# Mutations in a minibinder against a DUF6966 domain-containing protein

The starting design was a 66-residue helical minibinder set against a DUF6966 domain-containing protein from the Telluria group. All structures and binding effects were computed rather than measured, and may be mistaken.

Target sequence: MQENVQTVLLEMASLLRAYYDTDWGKAYEKLANYIVVSPDETARRILASYGGMGSINDVVLTSAGRPLIEENNRFDLLRSQLKRLCLNSLNGPSIS

Starting binder: SLLVEAQREYKRLKIRFEEEMEASGGKSVSEDLISDLRSFREFLKQSSDPIAKQVLGQVEALLAAQ

The two are predicted to dock like this:
């Protein structure tokens, strides 16, 4: 596996703390701990946070009231990777 | 701000674009999405802000990928 779920969550948490919301950043740090000890439950919880108004899909990273284009692009890449990794984790490596 | 909302709108349109491309096997997106992207492009052209120009370039890239 080229990247793991924990690494993605920690990078997202760092961006959230720096450019969005400290409570969101702390929440993603906790998810990074939970994914190690309870991977399936945590993956389902992460996926439940996708979609809808006010979800992780609506996060815009800012500094001094201005959006940070490159940081938002990075965050969106991580968000997409996180969704894919969680789906792959729950579906397993093969269907029998 | 208007720039934050513009970035948010771009994110929503890009997510929609990716979902529709995945659903079509990489072939196409809906005409409604193309229309929404074109309308957003024209809105962004009205701003001289460098951030709006960057967002505009990203919208243009999505339209070109179709």
């Amino acid at each position: 596996m080229q990247e793991n779920v924990q690494t993605v969550l920690l990078e997202m948490a760092s961006l959230l703390r720096a450019y969005y919301d400290t409570d969101w950043g702390k929440a993603y740090e906790k998810l990074a701990n939970y994914i190690v000890v309870s991977p399936d439950e945590t993956a389902r919880r992460i996926l439940a946070s996708y979609g809808g108004m006010g979800s992780i899909n609506d996060v815009v990273l800012t500094s001094a009231g201005r959006p940070l284009i490159e940081e938002n692009n990075r965050f969106d890449l991580l968000r997409s990777q996180l969704k894919r990794l969680c789906l792959n984790s729950l579906n397993g490596p093969s269907i029998s | 701000s208007l720039l934050v909302e513009a970035q948010r709108e771009y994110k929503r349109l890009k997510i929609r674009f990716e979902e529709e491309m995945e659903a079509s096997g990489g072939k196409s997106v809906s005409e409604d999405l193309i229309s929404d992207l074109r309308s957003f492009r024209e809105f962004l052209k009205q701003s001289s802000d460098p951030i709006a120009k960057q967002v505009l370039g990203q919208v243009e890239a999505l339209l070109a990928a179709q």

The binder's first helix lay across target Val60 and Pro67, with its Lys11 reaching target Asn72 and Asp76. The third helix and preceding loop met target Arg66, Pro67, Ile69 and Asn73. Each mutant was built on and compared with the baseline, the best design so far. All mutations refer to the binder.

## Leu3Arg, Arg12Tyr and Gln54Leu

Leu3 rested on target Pro67, Arg12 formed a salt bridge with target Asp58, and Gln54 lay against target Ile69. In predicted binding, these mutations made the binder far inferior to the baseline. It could not be placed reliably, so its contacts were unknown. Charging a nonpolar contact and removing a salt bridge were both plausible costs.

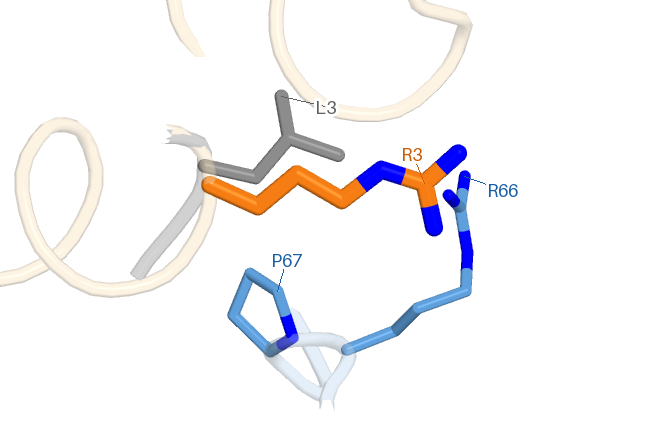
Leu3Arg overlaid on the earlier pose near target Arg66 and Pro67, with the old side chain gray, the new one orange and target residues blue. Only one of the repeated predictions is pictured each time, with dashes for its possible hydrogen bonds; the discussion ignores those that don't recur across predictions.

## Val4Arg, Asp49Tyr and Val55Ile

Val4 touched target Val60, Asp49 paired with target Arg66, and Val55 grazed target Ile69. The mutant was predicted to stick far worse than the baseline. Its placement was uncertain, but arginine may have suited the nonpolar Val60 poorly, and tyrosine could not replace aspartate's charge.

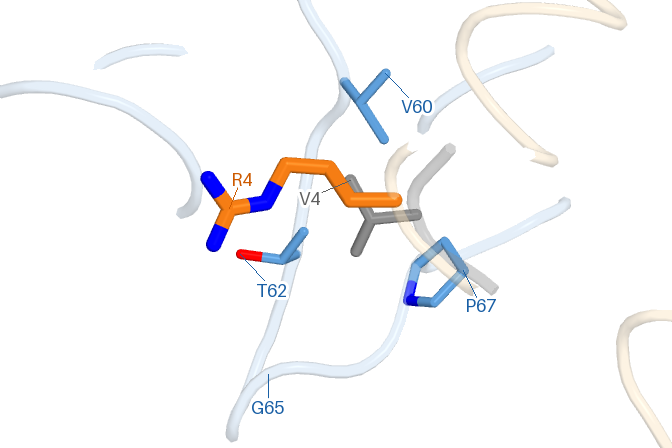
Val4Arg overlaid on the earlier pose near target Val60, Thr62, Gly65 and Pro67.

## Gln7Met, Ser28Gly and Lys53Arg

Gln7 sat against target Val60, Pro67 and Asn72, while Ser28 and Lys53 made no lasting contact. According to the model, these mutations increased binding, and all three entered the baseline. Met7 kept the same partners; Val4 gained target Pro67 and Ile51 lost target Ile69. Methionine probably suited this largely nonpolar patch better than an amide, although its effect was not isolated.

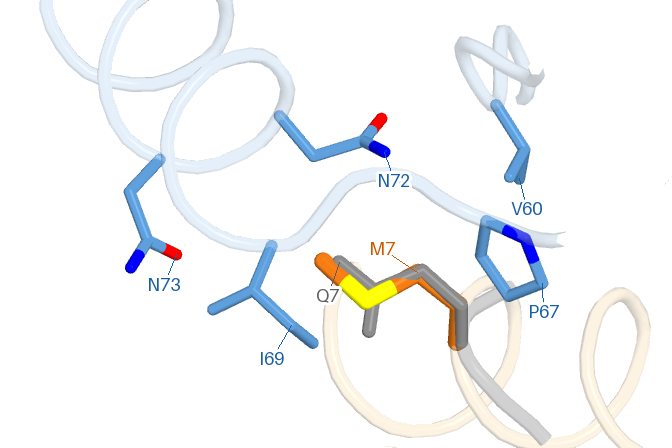
Gln7Met with target Val60, Pro67, Ile69, Asn72 and Asn73.

## Arg12His, Glu19Asp and Ile51Leu

Arg12 and Glu19 formed salt bridges with target Asp58 and Lys83, respectively, and Ile51 touched target Arg66 and Pro67. The mutations left predicted binding inferior to the baseline. His12 hydrogen-bonded to target Asp58 and the Asn57 backbone, Asp19 lost contact, and Leu51 traded target Pro67 for Ile69. Weaker charge pairing or altered packing could have been responsible.

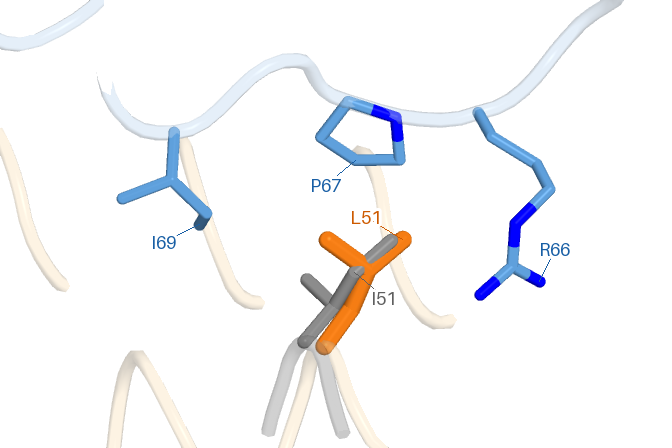
Ile51Leu with target Arg66, Pro67 and Ile69.

## Ile15Leu, Glu18Thr and Gln58Thr

Ile15 lay against target Asn57 and Arg79, Glu18 brushed target Ser80, and Gln58 hydrogen-bonded to target Asn73. This binder was expected to hold the target far less well than the baseline. Leu15 only skimmed its partners, and neither threonine kept contact. Leucine's different branching may have fitted poorly, and threonines also tend to destabilize helices.

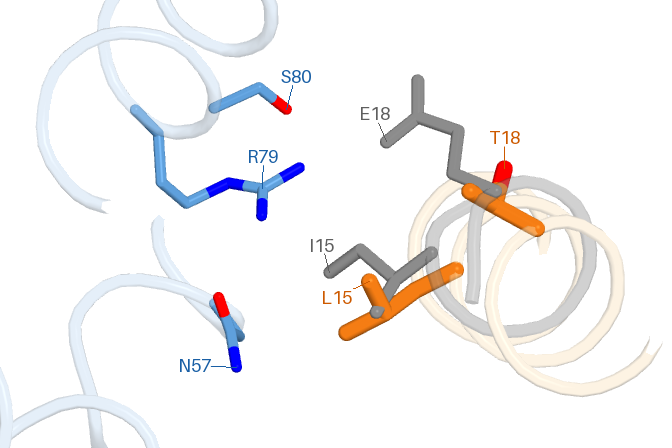
Ile15Leu and Glu18Thr with target Asn57, Arg79 and Ser80.

## Glu18Asp, Ile51Val and Gln58Ser

This mutant again altered the contacts of Glu18 with target Ser80, Ile51 with target Arg66 and Pro67, and Gln58 with target Asn73. Modelled binding was essentially unaffected, and the baseline was retained. Val51 touched target Pro67 and Ile69, while Asp18 and Ser58 lost contact. The Ser80 and Asn73 contacts thus seemed dispensable, casting more suspicion on Ile15Leu in the preceding mutant.

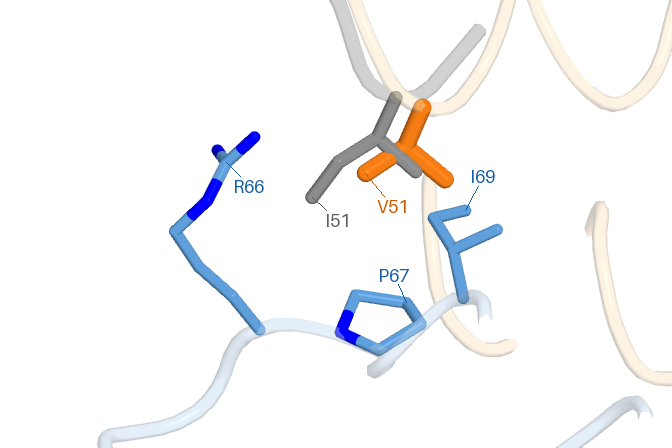
Ile51Val with target Arg66, Pro67 and Ile69.

## Ser1Asn and Leu3Gly

Ser1 grazed target Gly65, and Leu3 covered target Pro67. The pair made the binder far inferior to the baseline in predicted binding. Asn1 hydrogen-bonded to the target Gly65 backbone, but Gly3 scarcely reached Pro67. Asp49 and Ile51 lost target Arg66, while Met7 and Ile51 gained target Ile69. Glycine probably removed useful packing and loosened the helix.

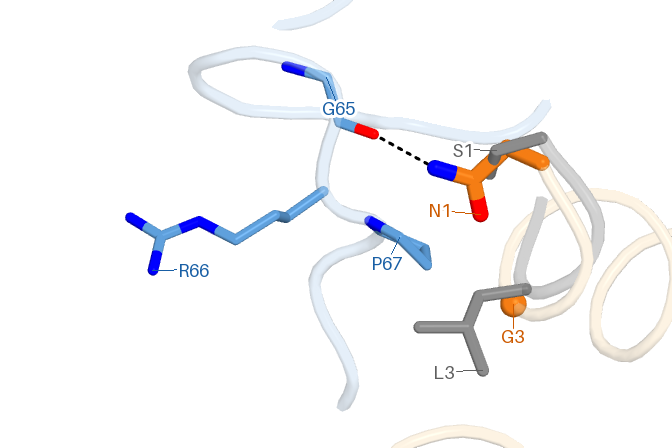
Ser1Asn and Leu3Gly with target Gly65, Arg66 and Pro67.

## Met7Leu and Gly28Ser

Met7 contacted target Val60, Pro67 and Asn72; Gly28 lay in a loop off the interface. The mutant was predicted to bind worse than the baseline. Leu7 kept the same partners, Ser28 remained unengaged and Ile51 gained target Ile69, so the contacts did not explain the decline. Unbranched methionine may have fitted better, or glycine may have suited the loop.

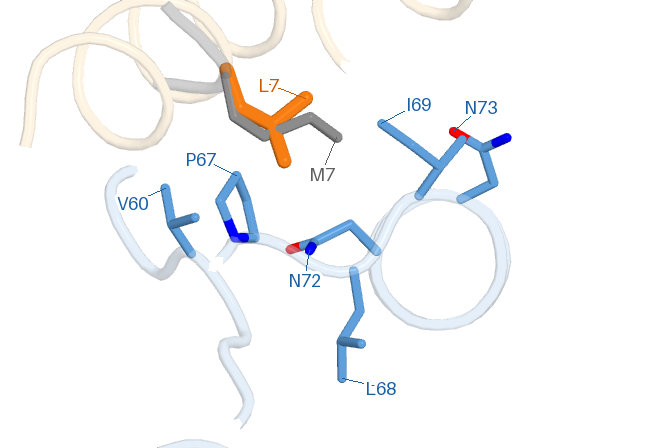
Met7Leu with target Val60, Pro67, Leu68, Ile69, Asn72 and Asn73.

## Ile51Leu and Gln58Met

Ile51 rested against target Arg66 and Pro67, and Gln58 hydrogen-bonded to target Asn73. In the model, these mutations decreased binding. Leu51 kept its partners, both new residues touched target Ile69, and the hydrogen bond disappeared. Since both Leu51 mutants fared worse and the Val51 mutant did not, branching near the backbone may have been preferred there.

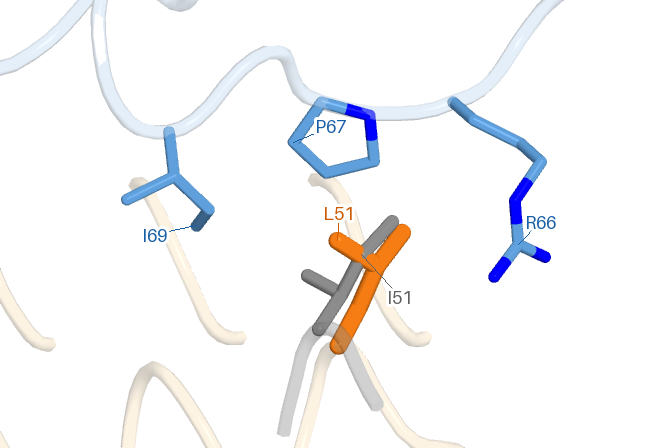
Ile51Leu with target Arg66, Pro67 and Ile69.

## Phe43Arg and Val55Ile

Phe43, in the second helix, had no lasting target contact, and Val55 only brushed target Ile69. These mutations made predicted binding superior to the baseline, and both were carried forward. Arg43 stayed off the interface, while Ile55 settled against Ile69. Its extra methyl group plausibly closed a gap, though Arg43 may have helped indirectly. The earlier decline involving Val55Ile therefore probably arose from Val4Arg or Asp49Tyr.

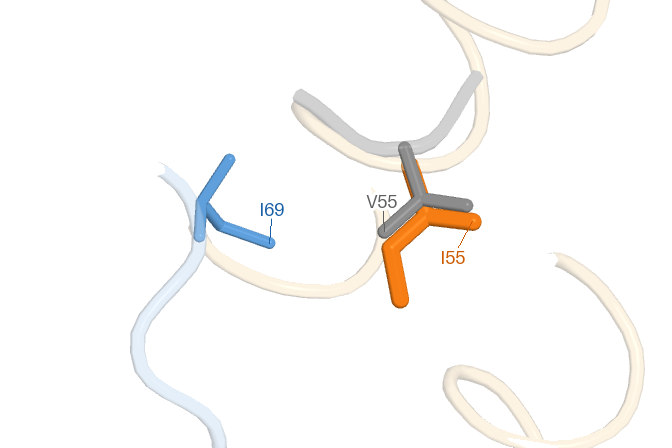
Val55Ile with target Ile69.

## Arg12Phe and Ile15Gln

Arg12 paired with target Asp58, and Ile15 touched target Asn57 and Arg79. The binder bearing these mutations was expected to stick worse than the baseline. Phe12 lost contact, Gln15 hydrogen-bonded to Arg79, and Val4 lost target Pro67. The new bond apparently could not offset the lost salt bridge and packing.

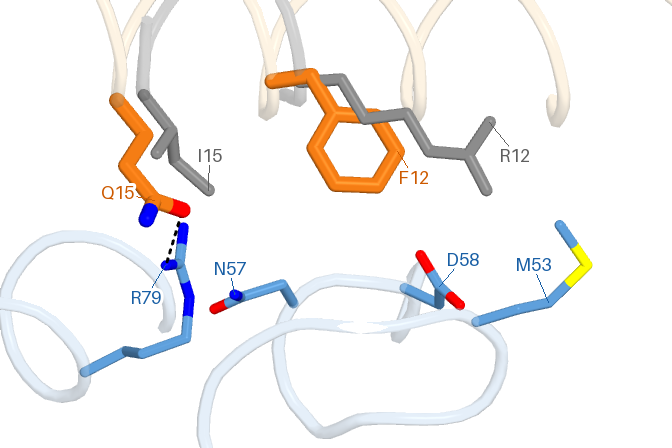
Ile15Gln and Arg12Phe with target Met53, Asn57, Asp58 and Arg79.

## Glu19Asp, Ser39Ala and Gln46Lys

In this baseline Glu19 only grazed target Lys83, while Ser39 and Gln46 were off the interface. Computed binding was about unchanged, and the baseline stood. None of the new residues engaged the target, suggesting that the Lys83 contact contributed little.

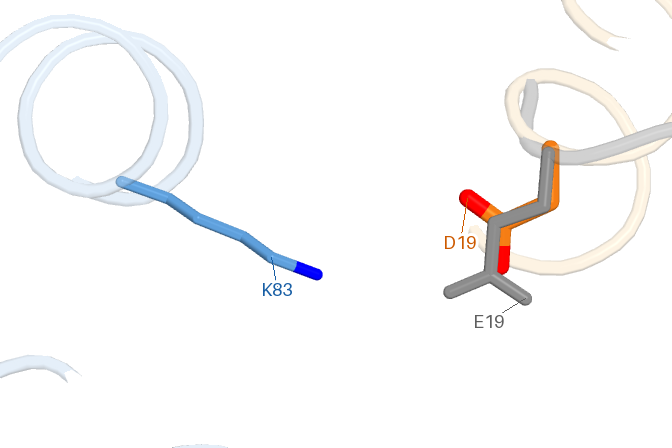
Glu19Asp with target Lys83.

## Met7Gly and Gln54Glu

Met7 lay against target Val60, Pro67 and Asn72, and Gln54 against target Ile69. The mutations left predicted binding far inferior to the baseline. Glu54 kept its contact, but Gly7 merely brushed Val60. Arg8 lost target Val60 and its hydrogen bond to the target Asp58 backbone, and Ile55 lost Ile69. Removing the central side chain probably unsettled both helices, although the added charge may have contributed.

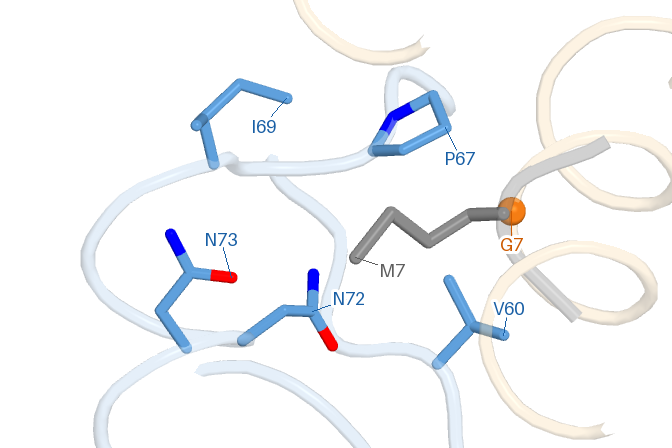
Met7Gly with target Val60, Pro67, Ile69, Asn72 and Asn73.

## Glu19Asp, Ser35Arg and Gln66Ser

Glu19 lightly touched target Lys83; Ser35 and the terminal Gln66 had no stable partners on the target. The mutant was predicted to stick about as well as the baseline and was not adopted. No replacement made steady contact, consistent with these positions being peripheral.

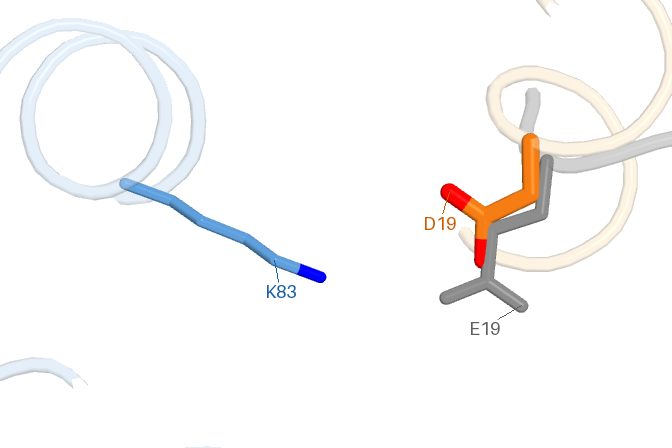
Glu19Asp with target Lys83.

## Glu19Asp and Arg38Glu

Glu19 skimmed target Lys83, and Arg38 lay off the interface. According to the model, binding was largely unaffected, so the baseline remained. Neither new residue engaged the target, which probably explained why even a charge reversal was tolerated.

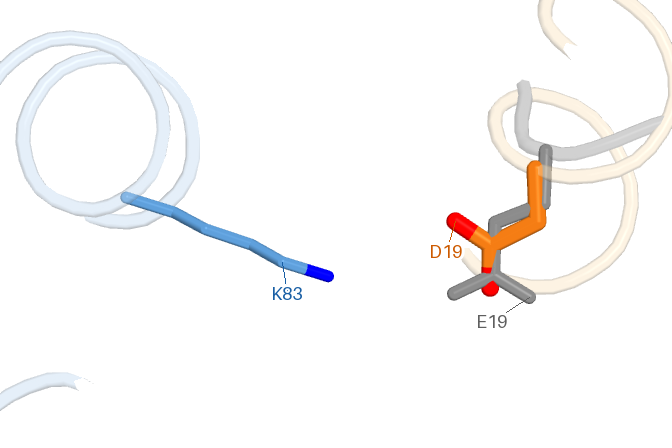
Glu19Asp with target Lys83.

## Ser35Arg, Arg38Glu and Ser39Ala

None of these second-helix residues held a target contact. Their replacement left predicted binding on par with the baseline, which was kept. The new side chains were likewise unengaged, suggesting that this surface mattered little to recognition.

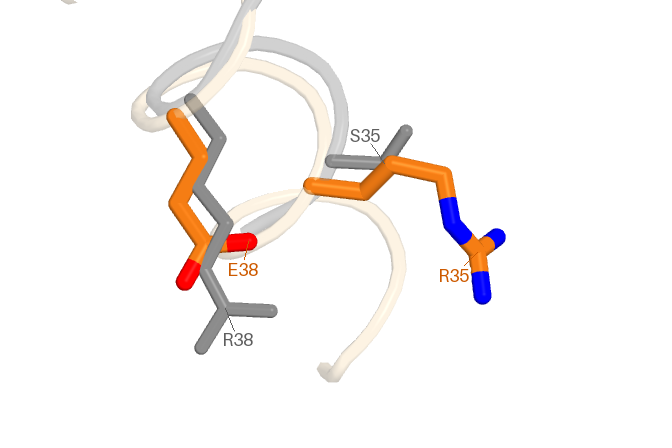
Ser35Arg and Arg38Glu, with no target residue near enough to be drawn.

## Final design and the target's preferences

The best design carried Gln7Met, Ser28Gly, Phe43Arg, Lys53Arg and Val55Ile. It was predicted to bind far better than the start, with a confidently modelled interface.

Final binder: SLLVEAMREYKRLKIRFEEEMEASGGKGVSEDLISDLRSFRERLKQSSDPIARQILGQVEALLAAQ

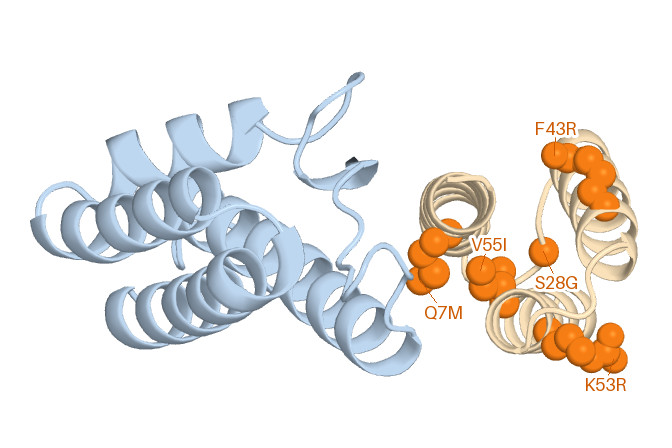
The final complex, with the target pale blue, the binder pale orange and side chains differing from the start as orange spheres.

The predictions favored nonpolar cover over target Val60 and Pro67, supplied by binder Leu3, Val4 and Met7. They also favored isoleucine or valine at binder position 51, Ile55 against target Ile69, and Ile15 against target Asn57 and Arg79. Around this packing, they favored complementary charges: binder Arg12 with target Asp58, and binder Asp49 with target Arg66. Binder Arg8 hydrogen-bonded to the target Asp58 backbone, and binder Lys11 engaged target Asp76, Asn72 and the Val59 backbone, but neither was tested by mutation.

The predictions disfavored binders with glycine at position 3 or 7, arginine at 3 or 4, leucine at 7, 15 or 51, or either salt bridge at 12 and 49 removed. Shorter polar residues at 18, 19 and 58, and the changes tried at 35, 38, 39, 46 and 66, could be tolerated. Because mutations were always combined, these preferences for individual positions remained inferences.